Problems in Antibody Design Against a Redox Disulfide Domain

How does an antibody grip a small, mostly helical surface that offers greasy side chains, glycines with almost no side chain, and exposed backbone polar groups, all close together? The greasy parts call for nonpolar contact, the backbone calls for hydrogen bonds, and the glycines leave room that must be filled without crowding. The target is the hybrid cluster protein-associated redox disulfide domain from Eubacteriales. Its structures here, like the verdicts on binding, are a prediction model's view of the interface, not laboratory measurements.

Target sequence: MKKIDKHMTVTEILAVDPIIANILSGQGMNCLFCGAAVNETLEEACLVHGIEGERIDLLVAQINDFLGVPEGAEDTCI

Starting antibody, heavy then light variable domain: VH: QVQLQQSGSEMARPGASVKLPCKASGDSFDYSLLHWVKQRHGHGPEWIGNIVPGPGFTNYAEKFKNKVTLTVDRSSRTVYMHLSRLTSEDSAVYYCTRNGNYPGLEYWGQGTSLTVSS VL: DILMTQTPLSLPVSLGDQASISCRSSQNLLESNGNSYLEWYLQRPGQSPKLLIYKASNRASGVPDRFSGSGSGTDFTLKISRVEAEDLGIYYCFQNSYGPFTFGGGTKLEIK

Folding the sequences together gives this model.
Amino acid sequence: MKKIDKHMTVTEILAVDPIIANILSGQGMNCLFCGAAVNETLEEACLVHGIEGERIDLLVAQINDFLGVPEGAEDTCI
Amino acid sequence: QVQLQQSGSEMARPGASVKLPCKASGDSFDYSLLHWVKQRHGHGPEWIGNIVPGPGFTNYAEKFKNKVTLTVDRSSRTVYMHLSRLTSEDSAVYYCTRNGNYPGLEYWGQGTSLTVSS
Amino acid sequence: DILMTQTPLSLPVSLGDQASISCRSSQNLLESNGNSYLEWYLQRPGQSPKLLIYKASNRASGVPDRFSGSGSGTDFTLKISRVEAEDLGIYYCFQNSYGPFTFGGGTKLEIK
């Protein structure tokens, strides 16, 4: 179970999968690489960079879709 | 070693579309962050957008949102930049580029020279 | 969009001179981690840009130590301690903190 949500801290999220650092860097959130925002949530970091509302939820959904659905694995819902 | 291979020259007519390839070699294609840059002759470079090829995450400069679409073919390790509704203003060199192990665009393709003419 | 302003537009030099190029951003690039994600590139005629400096002051791999970057926030400087012929070309600063990422207008380093 490798899902993230916007209320998790940046440190927690980056521990889930290193690809997330690259996804966030594409948005301009370079400060997320260095661990300086240990207590900052993803939502708070996004707001600093002008990413808010539905855009945060879309980002989270897209990350979770990438992380949570192995290709060719089970197709049944839980 | 990271290498980015682009086509050397592309030609198109006004109003057409073109699809510019950037083939990446080396490790971590799915986990890389590839950028595209436009440079008109005699002008400075402009950032177009980027993509993380694995998940297909894209970002675009507002100026290019209605002009450019980035797509990926993961099996061939190729990112494509699709340019639509071409005009003479789209004639430029287009670079693909990515970071290495630190911020900064360490690796650059040789650039594709696009000529849009009637 | 963050505007990156370079000065001078053209910098004529003799080989062996020290050169200094300025880049000013329209907004503060200093992030909460203490870094400014400001980069310097050299583009020689007919070539792709080449990364010289990242995070304002860090030399990229293989870049000679005669290149140094400094500054933070809004004001940044690239210095070349002794200009060589291979250093001639156009220098660009670039910020990648706040989308859309933006280049400066360029500074041409050329022989007097």
């Amino acid at each position: 179970m490798k899902k993230i949500d916007k209320h998790m801290t940046v440190t927690e999220i980056l521990a889930v999968d290193p690809i997330i650092a690259n996804i966030l860097s594409g948005q301009g959130m370079n400060c997320l690489f260095c661990g300086a925002a240990v207590n900052e949530t993803l939502e708070e970091a996004c707001l600093v960079h002008g990413i808010e509302g539905e855009r945060i939820d879309l980002l989270v959904a897209q990350i979770n879709d990438f992380l949570g659905v192995p290709e060719g694995a089970e197709d049944t819902c839980i | 070693q990271v290498q980015l291979q682009q086509s050397g020259s592309e030609m198109a007519r006004p109003g057409a579309s073109v699809k510019l390839p950037c083939k990446a070699s080396g490790d971590s294609f799915d986990y890389s962050l590839l950028h595209w840059v436009k440079q008109r002759h005699g002008h400075g470079p402009e950032w177009i957008g980027n993509i993380v090829p694995g998940p297909g995450f894209t970002n675009y400069a507002e100026k290019f949102k209605n002009k450019v679409t980035l797509t990926v073919d993961r099996s061939s390790r190729t990112v494509y930049m699709h340019l639509s509704r071409l005009t003479s203003e789209d004639s430029a060199v287009y670079y693909c580029t990515r970071n290495g192990n630190y911020p900064g665009l360490e690796y650059w393709g040789q650039g594709t020279s696009l000529t849009v003419s009637s | 969009d963050i505007l990156m302003t370079q000065t001078p537009l053209s910098l004529p030099v003799s080989l062996g001179d020290q050169a200094s190029i300025s880049c000013r951003s329209s907004q503060n690039l200093l992030e909460s981690n203490g870094n400014s994600y400001l980069e310097w590139y050299l583009q020689r005629p007919g070539q792709s840009p080449k990364l010289l400096i990242y995070k304002a002051s860090n030399r990229a791999s293989g870049v000679p130590d005669r290149f140094s970057g400094s500054g933070s926030g809004t004001d940044f400087t690239l210095k070349i301690s002794r200009v060589e012929a291979e250093d001639l070309g156009i220098y660009y600063c670039f910020q990648n903190s706040y989308g859309p990422f933006t280049f400066g207008g360029g500074t041409k380093l050329e022989i007097k």

Residues are numbered sequentially along each chain. In the starting model, the heavy chain covers the target's I19, N22, I23, G26 and F66, with L33 against S25 and G26, and N59 hydrogen-bonding to G26 and Q27. The light chain covers the target's G28 to C34 stretch and H49, with Y37 and N96 both meeting N30. Each trial below mutates the working design, meaning the best so far by prediction.

1. Problem: Tighter or looser binding after heavy Y31→S (CDR-H1) together with light N96→D (CDR-L3)?
Solution: Neither, really; predicted binding is about the same, and the working design stays as it was. Heavy S31 still touches the target's I19, and its backbone still hydrogen-bonds to N22. Light D96 keeps its backbone hydrogen bond to N30 but loses the one made by the asparagine side chain. The contacts that survive both mutations are largely backbone ones, which may be why little changes.

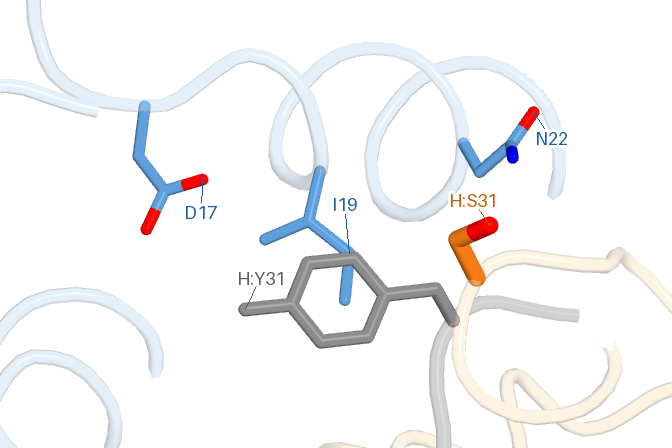
Heavy Y31→S, with the old side chain in gray, the new one in orange and the target's D17, I19 and N22 in blue. Each close-up shows one of several predicted models, with close polar atoms joined by dashes; only those that persist from model to model count as bonds in the text.

2. Problem: True or false: compared with the working design, light Y37→F (CDR-L1) with light S97→Y (CDR-L3) changes binding to the target very little?
Solution: False; predicted binding improves, and both mutations are carried forward. Light F37 gives up a side-chain hydrogen bond to the backbone of the target's N30 but still rests against that residue. Light Y97, where serine made only slight contact, now lies against C31 and pairs with it backbone to backbone. The added aromatic surface plausibly helps, though the trial cannot separate the two mutations.

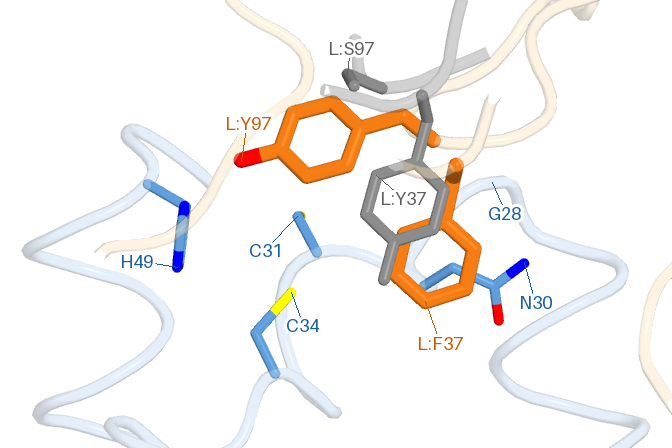
Light S97→Y and Y37→F beside the target's G28, N30, C31, C34 and H49.

3. Problem: Would it be possible to tell how binding shifts, if at all, with heavy N59→L (CDR-H2), heavy N99→D (CDR-H3) and light N96→D (CDR-L3)?
Solution: It shifts upward, by a large predicted margin, and all three mutations join the working design. Heavy L59 trades a hydrogen bond to the backbone of the target's G26 for nonpolar contact with G26 and Q27. Heavy D99, at a position that had no lasting contact, hydrogen-bonds to N22. Light D96 keeps its backbone bond to N30. The new contacts at 59 and 99 are likely contributors, but their shares are unknown.

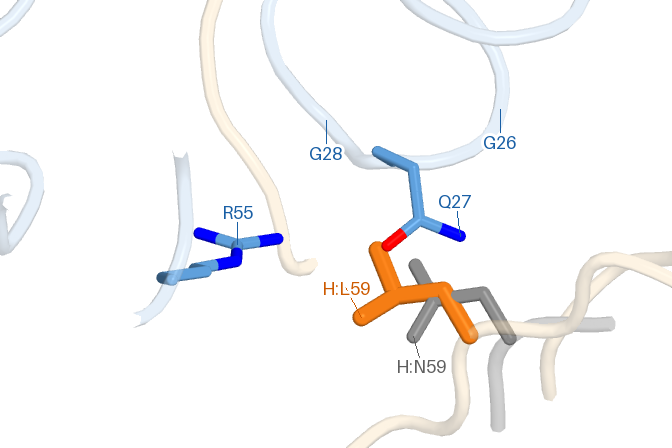
Heavy N59→L near the target's G26, Q27, G28 and R55.

4. Problem: Tighter or looser binding after heavy L59→N (CDR-H2) and light Y98→S (CDR-L3)?
Solution: Looser, and by a large predicted margin; the working design stands. Heavy N59 hydrogen-bonds to the target's Q27 but no longer covers G26. Light S98 hydrogen-bonds to the backbone of H49 while losing tyrosine's contact with C31 and I51. Both mutations exchange a large side chain for a smaller polar one, so lost nonpolar contact is a reasonable suspect.

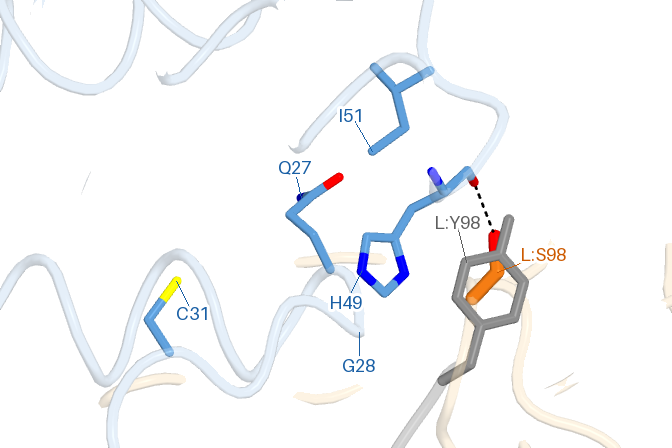
Light Y98→S near the target's Q27, G28, C31, H49 and I51.

5. Problem: True or false: heavy G54→N with heavy L59→H, both in CDR-H2, changes binding very little compared with the working design?
Solution: False; predicted binding deteriorates greatly, and neither mutation is kept. Heavy N54 gains contact with the target's F66, and H59 hydrogen-bonds to the backbone of G26 while still touching Q27. Yet heavy V52 and P55 both lose I19. The new polar contacts perhaps fail to repay the nonpolar ones given up nearby.

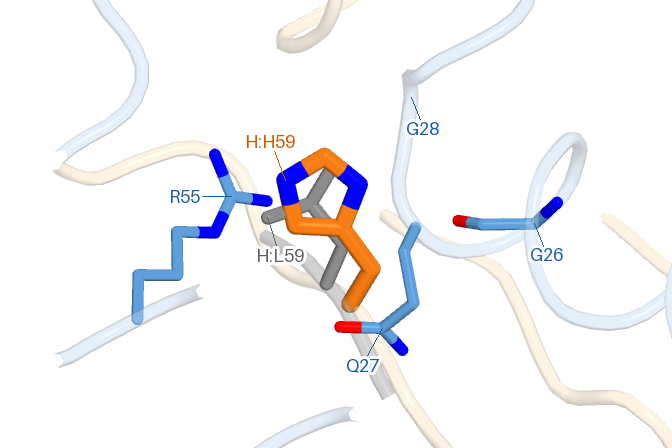
Heavy L59→H near the target's G26, Q27, G28 and R55.

6. Problem: How does binding shift, if at all, with heavy L33→S (CDR-H1), heavy T58→W (CDR-H2) and light S32→R (CDR-L1)?
Solution: It shifts downward, far downward by prediction, so the working design is unchanged. Before the change, heavy L33 lies against the target's S25 and G26, the backbone of heavy T58 hydrogen-bonds to Q27, and light S32 only grazes C34. The model cannot place the variant reliably, so no new contacts can be read, and the blame cannot be divided among the three.

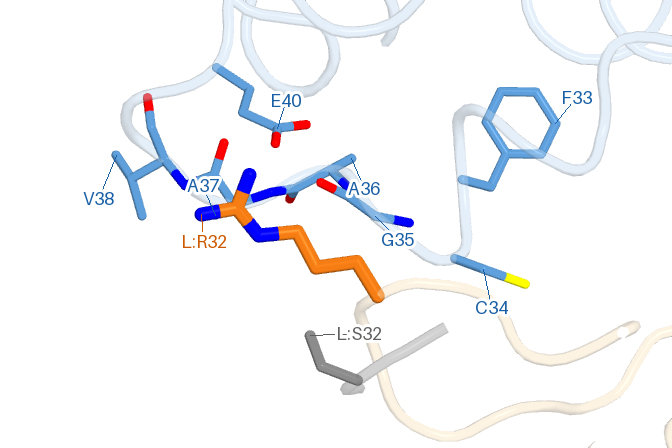
Light S32→R laid onto the earlier design's pose, with the target's F33, C34, G35, A36, A37, V38 and E40.

7. Problem: Tighter or looser binding after light F37→M (CDR-L1) and light G99→N (CDR-L3)?
Solution: Looser, with a large predicted loss; the working design stays. Light M37 keeps the target's N30 but loses F33 and C34. Light N99 loses glycine's backbone pairing with G28 and only skims R55. The whole pose moves, and light Y97 gives up its backbone pairings with N30 and C31. Losing several backbone hydrogen bonds at once plausibly costs much, whichever mutation starts it.

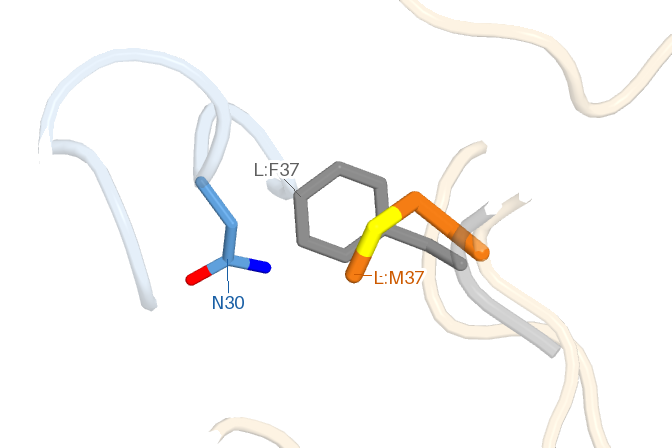
Light F37→M beside the target's N30, with the old binder laid onto the new pose.

8. Problem: True or false: heavy L33→N (CDR-H1) with light G99→F (CDR-L3) leaves binding nearly where the working design has it?
Solution: False; predicted binding deteriorates greatly, and both mutations are dropped. In the working design, heavy L33 covers the target's S25 and G26, while light G99 pairs with the backbone of G28. The variant has no trustworthy placement, so its contacts explain nothing directly. A bulky phenylalanine replacing glycine in a close backbone pairing could well crowd it, but this remains a guess.

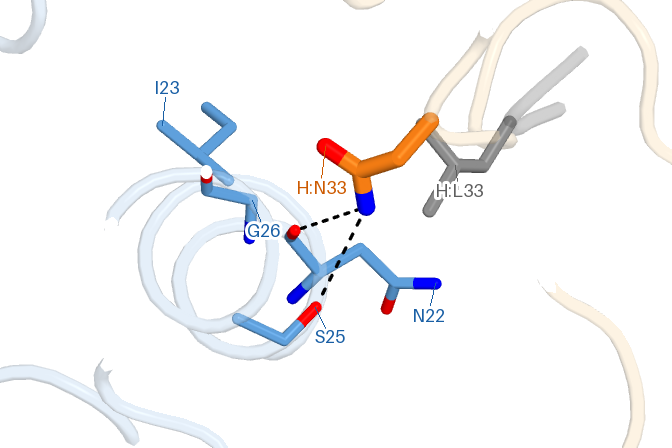
Heavy L33→N near the target's N22, I23, S25 and G26.

9. Problem: How does binding shift, if at all, with heavy L59→N (CDR-H2) and light Y97→S (CDR-L3)?
Solution: It shifts downward, again by a large predicted margin, and the working design holds. Heavy N59 hydrogen-bonds to both Q27 and the backbone of G26 on the target, so polar contact is not lacking there. Light S97 loses the aromatic contact with C31 and C34 and the backbone pairings with N30 and C31, gaining only a backbone bond to H49. Reduced nonpolar contact on both chains is the likely common thread.

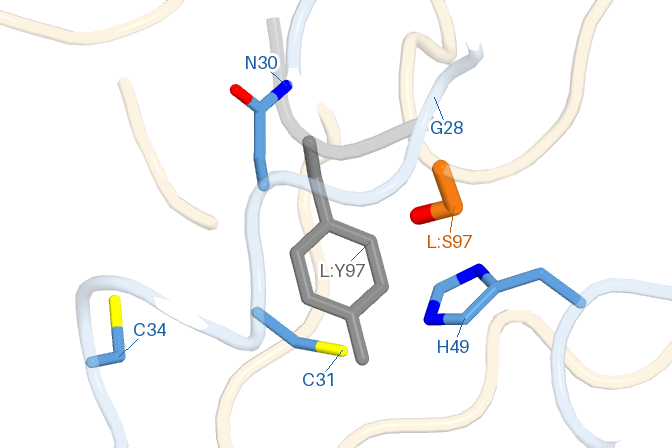
Light Y97→S near the target's G28, N30, C31, C34 and H49.

10. Problem: Tighter or looser binding after heavy L33→N (CDR-H1) and heavy P55→V (CDR-H2)?
Solution: Looser, and far looser by prediction; nothing is carried forward. Heavy N33 makes only passing contact with the target's N22 and G26. Heavy V55 keeps I23 and F66 but loses I19, which heavy V52 loses as well. A polar asparagine probably suits the space leucine filled poorly, though valine's part cannot be separated.

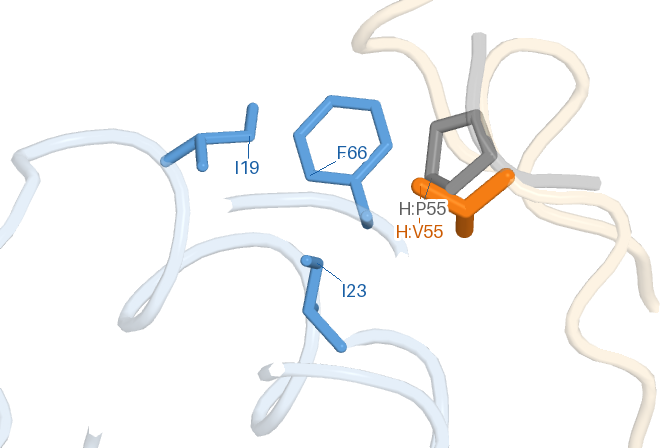
Heavy P55→V near the target's I19, I23 and F66.

11. Problem: True or false: heavy Y31→R and L33→G (both CDR-H1) with light S32→N (CDR-L1) changes binding very little compared with the working design?
Solution: False; predicted binding deteriorates, plainly though less drastically than in a large loss. Heavy R31 still touches the target's I19 but loses its backbone hydrogen bond to N22. Heavy G33 has no side chain with which to cover S25 and G26. Light N32 gains contact with C34 and G35, evidently not enough to compensate. The working design stays.

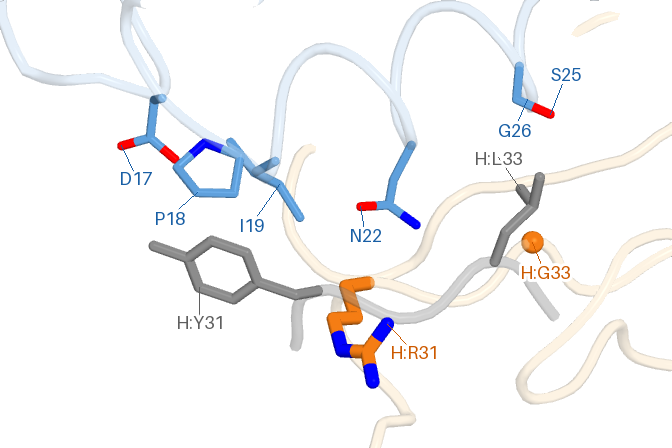
Heavy Y31→R and L33→G near the target's D17, P18, I19, N22, S25 and G26.

12. Problem: How does binding shift, if at all, with light Y98→L and light G99→R, both in CDR-L3?
Solution: It shifts downward, with a large predicted loss, and the working design remains. Light L98 moves its contact from the target's C31 and I51 to H49. Light R99 loses the backbone pairing with G28 and sits close to the target's R55. Two positive charges repel, which probably adds to the cost, while light Y97 also loses its pairings with N30 and C31.

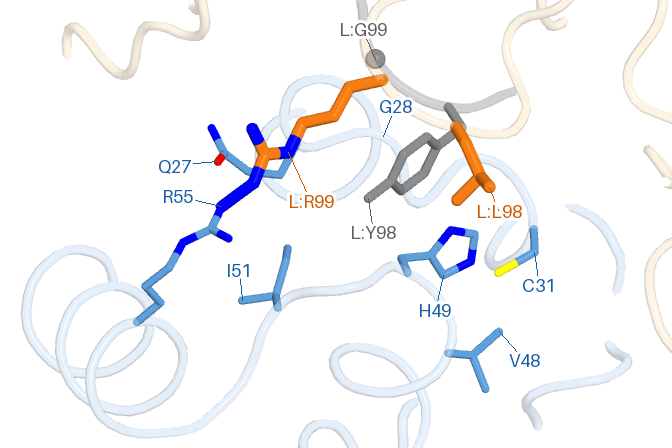
Light Y98→L and G99→R near the target's Q27, G28, C31, V48, H49, I51 and R55.

13. Problem: Tighter or looser binding after heavy L33→N (CDR-H1) and light Y98→H (CDR-L3)?
Solution: Looser, by a large predicted margin, so neither mutation is kept. Here heavy N33 does hydrogen-bond, to the backbones of the target's N22 and G26, yet the prediction still falls. Light H98 has only faint contact with C31 and I51, where tyrosine rested firmly. Hydrogen bonds seem a poor exchange for nonpolar contact here.

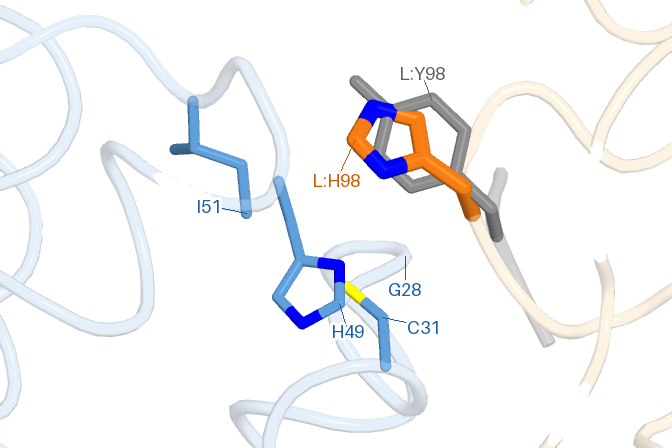
Light Y98→H near the target's G28, C31, H49 and I51.

14. Problem: True or false: heavy L33→V (CDR-H1), heavy L59→T (CDR-H2) and light F37→R (CDR-L1) together change binding very little?
Solution: False; predicted binding deteriorates greatly against the working design, which stays. Heavy V33 reaches the target's G26 but not S25, and T59 meets Q27 but not G26. Light R37 hydrogen-bonds to N30 and the backbone of G28, losing F33 and C34. The pose moves too. Placing a charge where an aromatic ring met greasy neighbors is a plausible cost, but three mutations share the result.

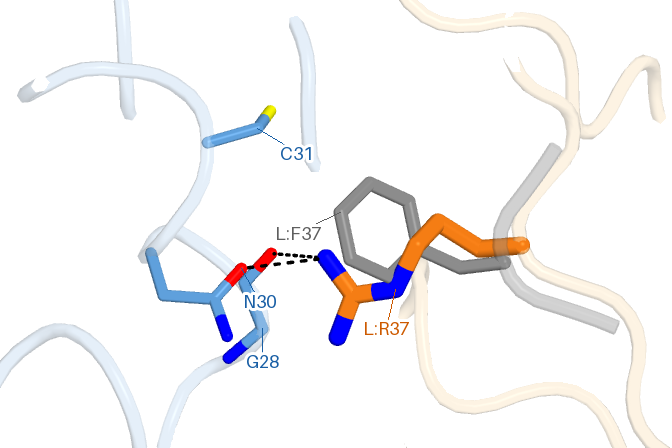
Light F37→R near the target's G28, N30 and C31, with the old binder laid onto the new pose.

15. Problem: How does binding shift, if at all, with heavy Y31→S (CDR-H1) and light Y98→I (CDR-L3)?
Solution: It shifts upward; the predicted gain is plain, and both mutations enter the working design. Heavy S31 keeps tyrosine's contact with the target's I19 and its backbone hydrogen bond to N22. Light I98 still lies against C31, though it leaves I51. These contacts show what is preserved, not why the prediction improves, and the two mutations are not separated.

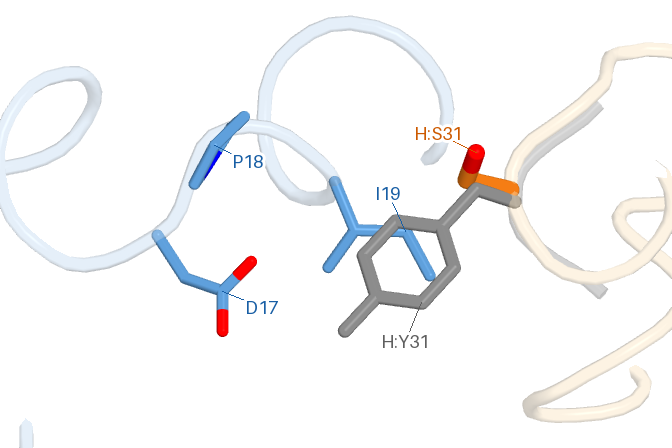
Heavy Y31→S near the target's D17, P18 and I19.

16. Problem: Tighter or looser binding after heavy P55→V (CDR-H2) and light F37→Y (CDR-L1)?
Solution: Looser, with a large predicted loss; the working design keeps its proline and phenylalanine. Heavy V55 again holds the target's I23 and F66 without I19, and heavy S31 loses I19 too. Light Y37 keeps N30 but loses F33. Heavy D99 also drops its hydrogen bond to N22. The loss of nonpolar contact on both chains fits the result.

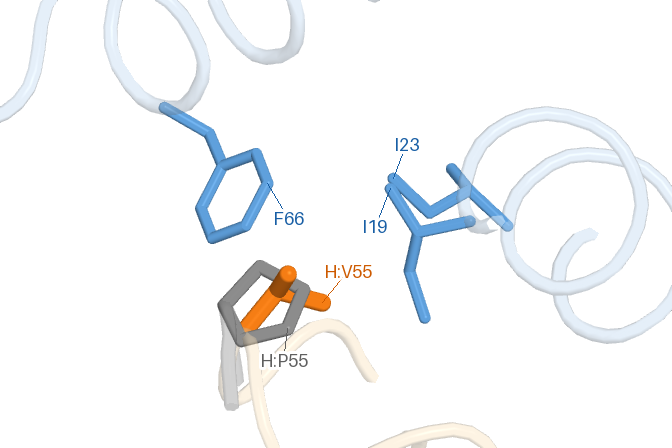
Heavy P55→V near the target's I19, I23 and F66.

17. Problem: True or false: heavy L33→R (CDR-H1) with light S32→V (CDR-L1) changes binding very little compared with the working design?
Solution: False; predicted binding deteriorates, plainly rather than hugely, and the mutations are set aside. Heavy R33 still covers the target's S25 and G26 and hydrogen-bonds to N22, but heavy D99 loses its own bond to N22 and V52 loses I19. Light V32 gains G35. The long, charged arginine perhaps disturbs its neighbors more than its new bond repays.

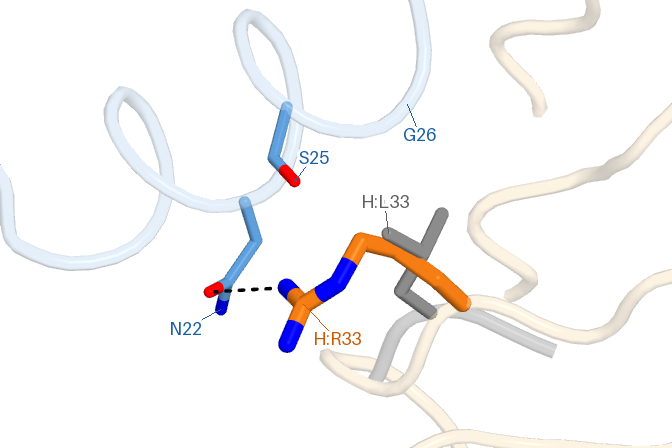
Heavy L33→R near the target's N22, S25 and G26.

The best design overall is the one from trial 15, predicted to bind far better than the start. It carries heavy Y31→S, N59→L and N99→D, and light Y37→F, N96→D, S97→Y and Y98→I.

Final antibody, heavy then light variable domain: VH: QVQLQQSGSEMARPGASVKLPCKASGDSFDSSLLHWVKQRHGHGPEWIGNIVPGPGFTLYAEKFKNKVTLTVDRSSRTVYMHLSRLTSEDSAVYYCTRDGNYPGLEYWGQGTSLTVSS VL: DILMTQTPLSLPVSLGDQASISCRSSQNLLESNGNSFLEWYLQRPGQSPKLLIYKASNRASGVPDRFSGSGSGTDFTLKISRVEAEDLGIYYCFQDYIGPFTFGGGTKLEIK

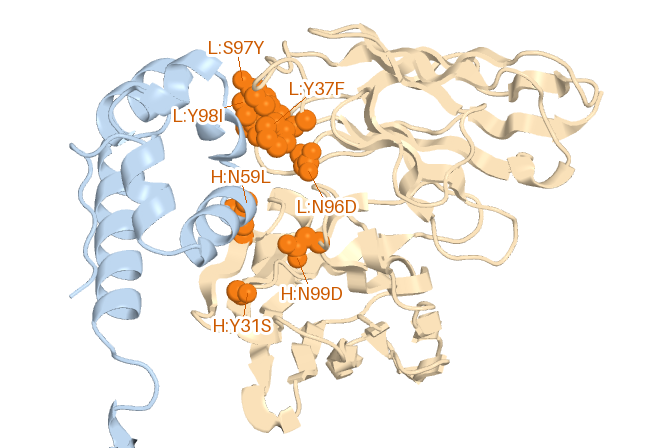
The whole final complex, with the target in pale blue, the binder in pale orange, and side chains that differ from the start as orange spheres.

What does this target want from a binder? On the heavy chain, the predictions favor nonpolar side chains at 33 and 59, against the target's S25, G26 and Q27. Every replacement of L33 tried, whether small, polar, charged or valine, comes with a loss, as does every replacement of L59 by asparagine, histidine or threonine, even where hydrogen bonds form. P55 looks worth keeping for I19, I23 and F66, and D99 for its hydrogen bond to N22. Position 31 tolerates serine, whose backbone still reaches N22.

On the light chain, the predictions favor phenylalanine at 37 against N30 and F33, tyrosine at 97 against C31 and C34, and isoleucine at 98 against C31. Position 96 accepts aspartate, since its backbone makes the lasting bond to N30. Glycine at 99 pairs with the backbone of G28, and asparagine, phenylalanine and arginine there all accompany large losses; a positive charge beside the target's R55 looks especially unwise.

These lessons keep a shared doubt: every trial combines mutations, so no single one is proven responsible. Light 32, for instance, changes only alongside heavy L33 and cannot be judged. The safest reading is to preserve the nonpolar contacts and backbone pairings first, and to distrust a new hydrogen bond that costs either.